Biochemist: How does a helical minibinder grip a strand surface where greasy side chains lie right beside charged ones? That is the problem posed by this site on the HP0268 family nuclease from Helicobacter anatolicus.

The target sequence is: MELKLAKIDHNVESNTITLEEIIKAAQSEKFFYFAQENKEKDLQKVMQNFIDKNRFAKLSKVSYGLDEKDFVYELHII

The starting binder is: SKLLRFMRIQRKLMRIFKEYKKRFEKLKKKGMSEKELEKLLKELRRDVKKLIKEEKASPEEEKHLMEHLEEFMEYLRRMA

Computed backbone of the complex, before any changes:
């Protein structure tokens, strides 16, 4: 499973990240920001992986512009 | 940008949650009473509301932070 990271800097192409890389990065408390073109179902599966391990995990949509259609996914792991 | 400001606020929220998770785990090891749990959650809510006020969070930012708070409190109750 590959996911697209959010484009934080509008001049930089967004990168992809694998589930294995997310799990490795989230060994400590972490926020991840994913692009809106990802399937929400896929992100929910990522979140469930942490919930299954008794971690706090919360997936949210975060709007950052005047138009609510422009959003990123935020995954918060503790 | 708006997103970068939001991310900064969220990092401050993360520090609060990390601190309270540590306090929770210590209390749980000692045999935390329901009264102690509710006191911890009351203090957590107070600290998050203080963050909202100090950052002058917009209504949308406040809503998002309060949603995180409610879900984290529910997580702590489940883990108690």

Structural biologist: Every structure and binding effect here is a prediction, and nothing has been measured. The binder starts with its first and third helices against the target, meeting hydrophobic residues such as Phe31, Tyr33, Phe56 and Ile78 alongside charged Lys58 and Glu74.

Biochemist: What does His64→Thr do in the binder's third helix?

Structural biologist: It is predicted to impair binding. His64 hydrogen-bonds to target Glu74, and threonine may be too short to do so. The variant has no reliable docked structure, so that remains an inference. The starting binder stays the working design.

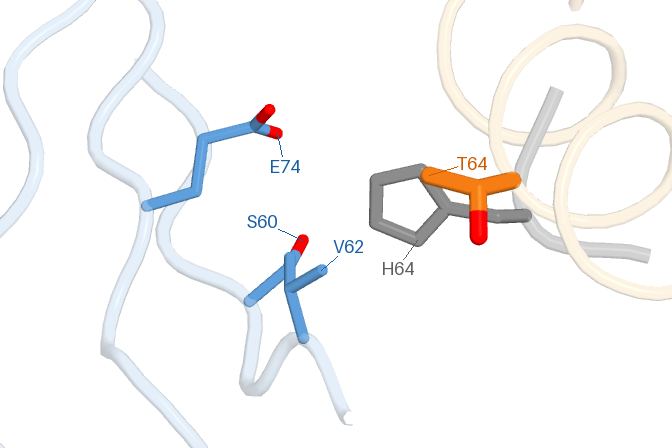
His64→Thr near target Ser60, Val62 and Glu74, with the old side chain gray, the new one orange and target residues blue. Only one of the repeated predictions is pictured each time, with dashes for its possible hydrogen bonds; the discussion ignores those that don't recur across predictions.

Biochemist: And Lys2→Met, at the start of the first helix?

Structural biologist: Predicted binding is essentially unchanged. Lysine only grazes target Tyr64, and methionine grazes Tyr64 and Gly65, probably too lightly for the chemistry to matter. Lys2 stays.

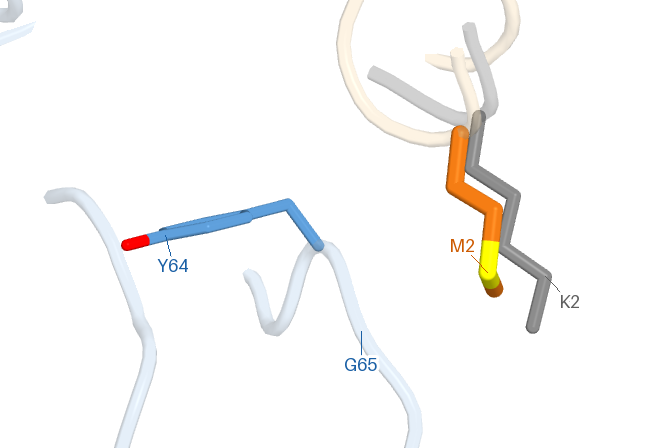
Lys2→Met beside target Tyr64 and Gly65.

Biochemist: What about Leu3→Trp next door?

Structural biologist: It ranks about level, so leucine remains. Leu3 rests on target Tyr64 and Val72, and the larger ring also reaches Ile8 and Val62. Binder Phe6 gains packing too, but binder Glu71 loses its salt bridge to target Lys58, so gains and losses may cancel.

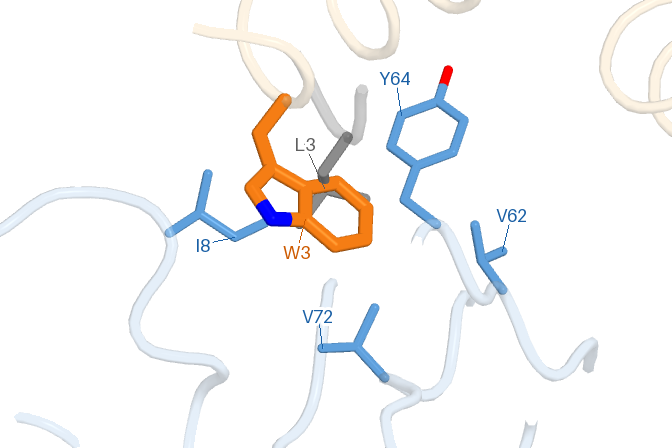
Leu3→Trp among target Ile8, Val62, Tyr64 and Val72.

Biochemist: How does Glu60→Asp fare in the third helix?

Structural biologist: It makes no appreciable difference to predicted binding and is not kept. Glutamate merely brushes target Ser63, and the shorter aspartate makes no lasting contact, so there seems little to lose.

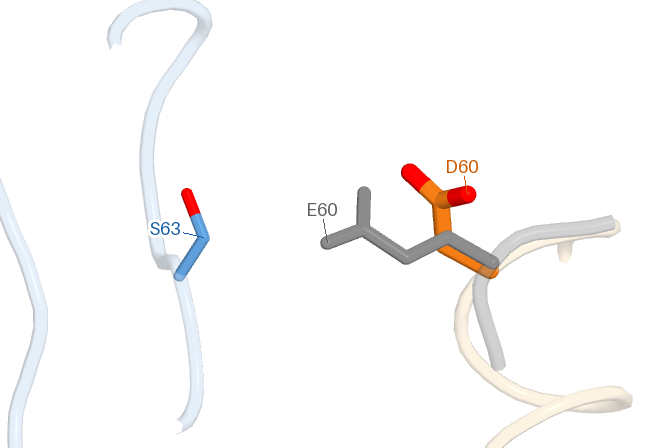
Glu60→Asp near target Ser63.

Biochemist: Further along that helix, Tyr75→Lys?

Structural biologist: That is a poorer predicted binder, and tyrosine stays. Tyr75 lies against target Arg55 and Phe56 and hydrogen-bonds to the backbone of Asn54. Lysine removes the ring and could bring positive charge near Arg55, though its placement is too uncertain to confirm either explanation.

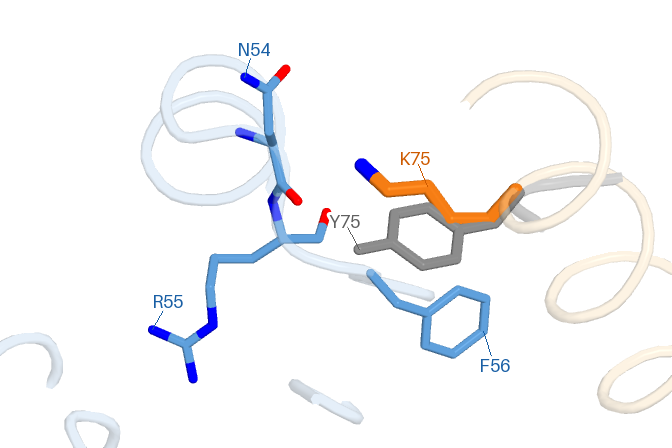
Tyr75→Lys laid onto the earlier design's pose, with target Asn54, Arg55 and Phe56.

Biochemist: What happens with Met7→Phe in the first helix?

Structural biologist: It scores below the working design and is dropped. Both side chains pack against target Ile8 and Tyr33, so the contacts don't explain the loss. Flexible methionine may simply fit better than a rigid ring.

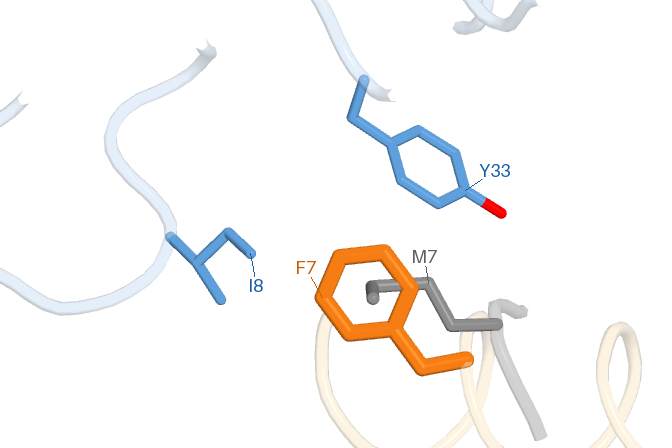
Met7→Phe against target Ile8 and Tyr33.

Biochemist: Suppose we combine Phe17→Lys + Glu60→Arg + Tyr75→Asn?

Structural biologist: Predicted binding is about the same, although the binder shifts on the target. Position 17 trades packing on target His76 and Ile78 for a salt bridge to Glu29. Arg60, where glutamate hardly made contact, packs on target Ser63, pairs with Glu68 and hydrogen-bonds to the backbone of Gly65 and Leu66. Asn75 gives up tyrosine's contacts and only skims target Ile78. New polar contacts may offset lost aromatic packing, but the effects can't be separated. None of these changes is kept.

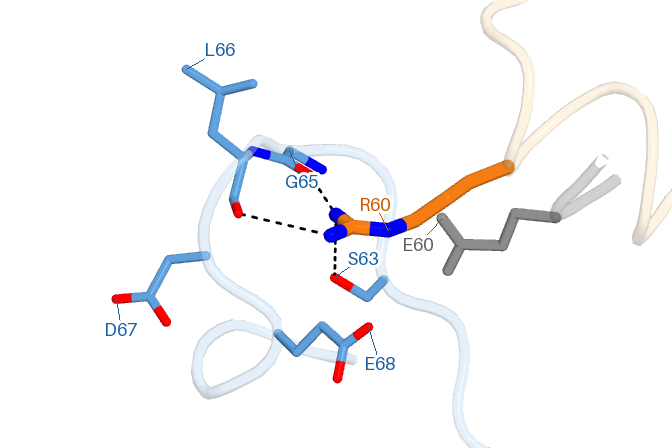
Glu60→Arg with target Ser63, Gly65, Leu66, Asp67 and Glu68.

Biochemist: What of Gln10→Met, in the first helix?

Structural biologist: It is predicted to improve binding and enters the working design. Glutamine packs on target Phe31 and hydrogen-bonds to Glu74, while methionine keeps only the packing. A nonpolar chain probably suits that aromatic neighbor, and the hydrogen bond may not have repaid the cost of stripping water from an amide.

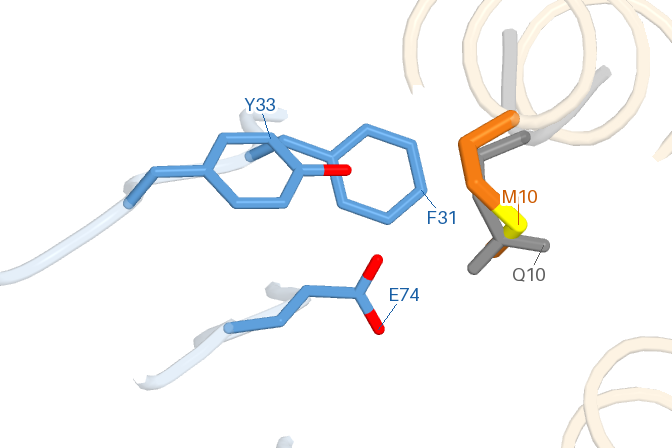
Gln10→Met beside target Phe31, Tyr33 and Glu74.

Biochemist: And Leu4→Glu + Met10→Leu + Tyr75→Glu?

Structural biologist: Predicted binding is sharply reduced, with no dependable pose, so all are discarded. In the working design, Leu4 covers target Ile8, Met10 meets Phe31, and Tyr75 lies on Arg55 and Phe56. Putting carboxylates against hydrophobic surface could be costly, but no single change can be blamed.

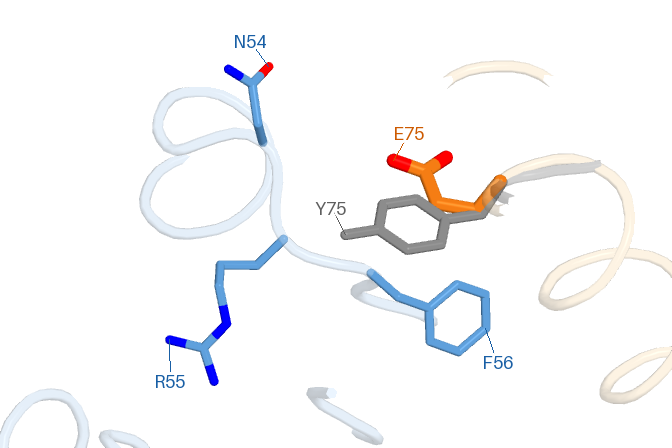
Tyr75→Glu laid onto the earlier design's pose, with target Asn54, Arg55 and Phe56.

Biochemist: What about Tyr75→Phe alone?

Structural biologist: It ranks about the same, and Tyr75 is retained. Without the hydroxyl, the hydrogen bond to the target's Asn54 backbone disappears, yet the ring packs on Asn54, Arg55 and Phe56. That suggests the ring matters more than the hydroxyl in this pose.

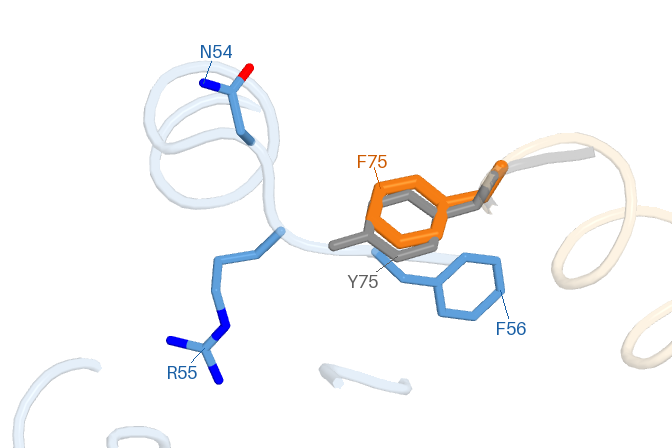
Tyr75→Phe against target Asn54, Arg55 and Phe56.

Biochemist: How does His68→Arg do in the third helix?

Structural biologist: Predicted binding holds roughly steady, and arginine is not adopted. Histidine packs on target Lys58 and His76 and hydrogen-bonds to Glu74 and His76. Arginine instead packs on Phe31 and forms a salt bridge with Glu74, but sits close to positively charged Lys58. Attraction and repulsion may balance.

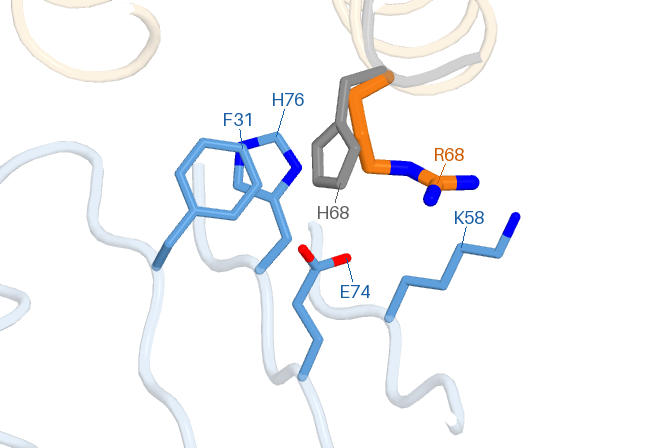
His68→Arg with the old binder laid onto the new pose, near target Phe31, Lys58, Glu74 and His76.

Biochemist: And His68→Ile at the same spot?

Structural biologist: This is a better predicted binder, and it becomes the working design. Isoleucine forfeits histidine's hydrogen bonds but still packs on target Lys58 and His76. Lysine's long hydrocarbon stem can be a good partner for a nonpolar group, which would also avoid arginine's repulsion. Contacts along the binder's first helix rearrange too, so the benefit may not be wholly local.

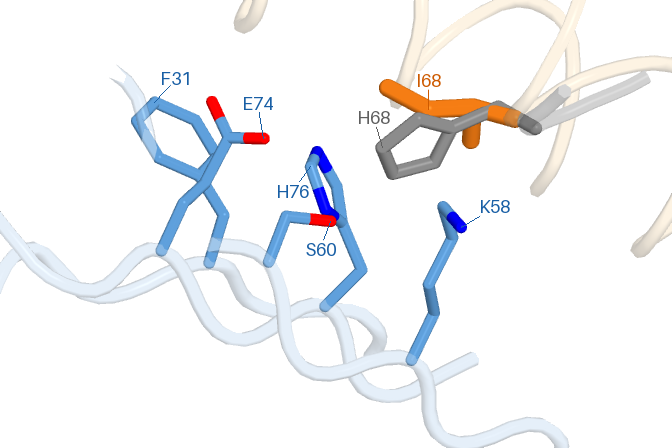
His68→Ile among target Phe31, Lys58, Ser60, Glu74 and His76.

Biochemist: In the first helix, what comes of Phe6→His + Phe17→Leu + Lys18→Ser?

Structural biologist: The variant ranks higher, and all three are carried forward. Phe6 lies on target Tyr64, whereas His6 packs on Tyr33 and Val62 and hydrogen-bonds to Glu74. Leu17 and Ser18 keep their predecessors' contacts with target Ile78 and Glu29, respectively. Elsewhere, binder Met10 moves from target Phe31 to Glu74, and binder Ile68 gains target Phe56. Giving the carboxylate another partner may help, but the credit belongs to the set.

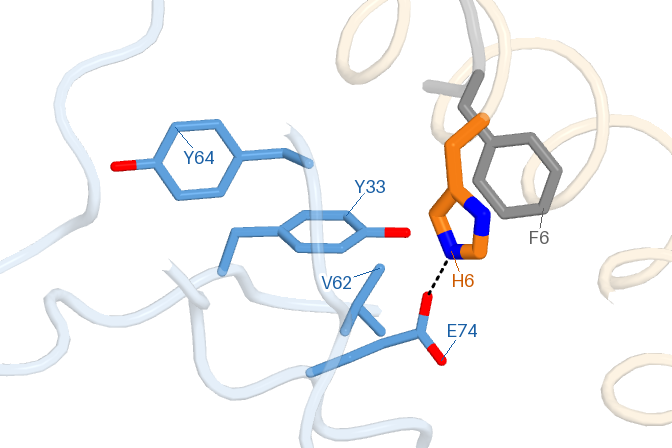
Phe6→His with target Tyr33, Val62, Tyr64 and Glu74.

Biochemist: What does Glu71→Asp do in the third helix?

Structural biologist: It scores about level with the working design, which keeps glutamate. Both acids pack on target Phe56 and Lys58 and form a salt bridge with that lysine, so either length appears to serve.

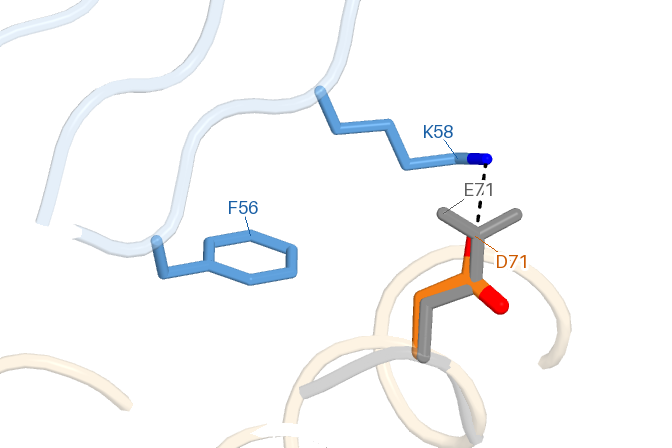
Glu71→Asp beside target Phe56 and Lys58.

Biochemist: And Leu4→Arg in the first helix?

Structural biologist: Predicted binding is effectively unchanged, so Leu4 stays. Leucine packs on target Ile8, which arginine scarcely reaches, while binder Met14 picks up target Glu29. The packing at position 4 seems dispensable here.

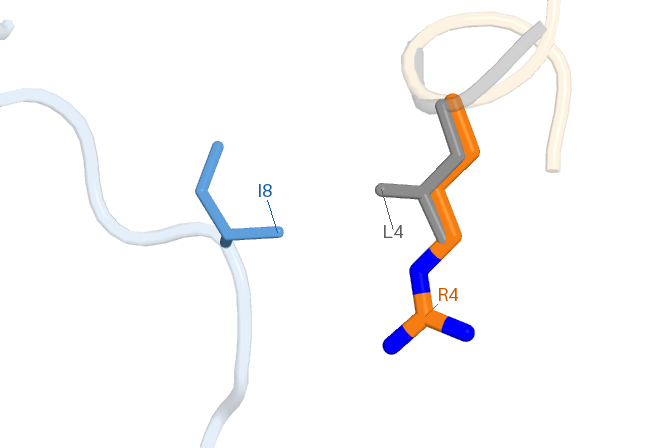
Leu4→Arg near target Ile8.

Biochemist: What about Glu74→Ala, on the binder's own third helix?

Structural biologist: It ranks no differently to speak of and is left out. Neither side chain makes a persistent contact with the target, which probably explains it.

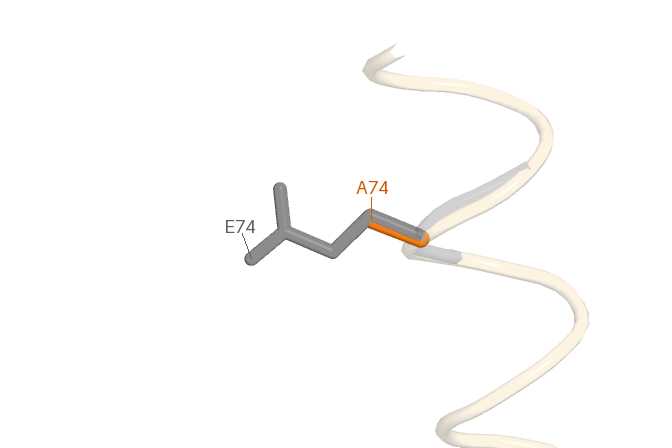
Binder Glu74→Ala, with no target residue close enough to be drawn.

Biochemist: Which design is best overall?

Structural biologist: The one carrying Phe6→His + Gln10→Met + Phe17→Leu + Lys18→Ser + His68→Ile. It ranks far above the starting binder, and its interface is predicted with confidence.

Its sequence is: SKLLRHMRIMRKLMRILSEYKKRFEKLKKKGMSEKELEKLLKELRRDVKKLIKEEKASPEEEKHLMEILEEFMEYLRRMA

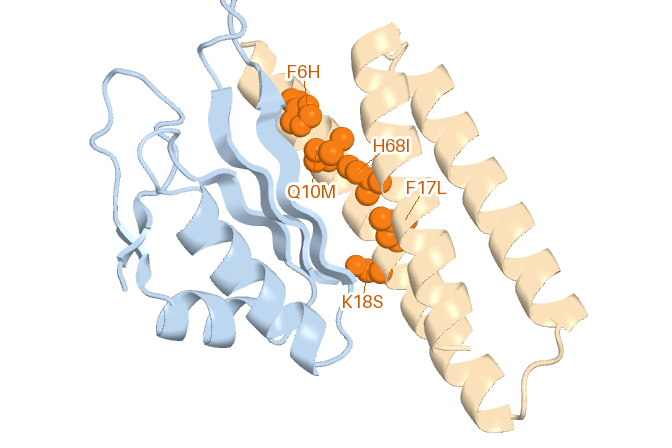
The whole final complex, with the target pale blue, the binder pale orange and side chains that differ from the start as orange spheres.

Biochemist: So what does this target want from a binder?

Structural biologist: The predictions favor nonpolar packing with a few well-placed polar partners. On the binder's first helix, that means methionine at 7 against target Ile8 and Tyr33, and methionine at 10, which ends up against target Glu74 and His76. Binder Met14 and Leu17 cover target Ile78, though Met14 is never varied and Leu17 arrives only in combination.

On the third helix, they favor isoleucine at 68, an acid at 71 facing target Lys58, and an aromatic ring at 75, which joins binder Phe72 around target Phe56. Target Glu74 takes hydrogen bonds from binder His64 and His6, with direct support only for His64. Binder positions 2 and 74 appear tolerant.

The predictions argue against threonine at 64, phenylalanine at 7, lysine at 75, and the combination of acids at 4 and 75 with leucine at 10. Nor do they reward contacts for their own sake: tryptophan at 3 and a salt bridge from 68 bring no net gain, while the favored changes at 10 and 68 both give up hydrogen bonds.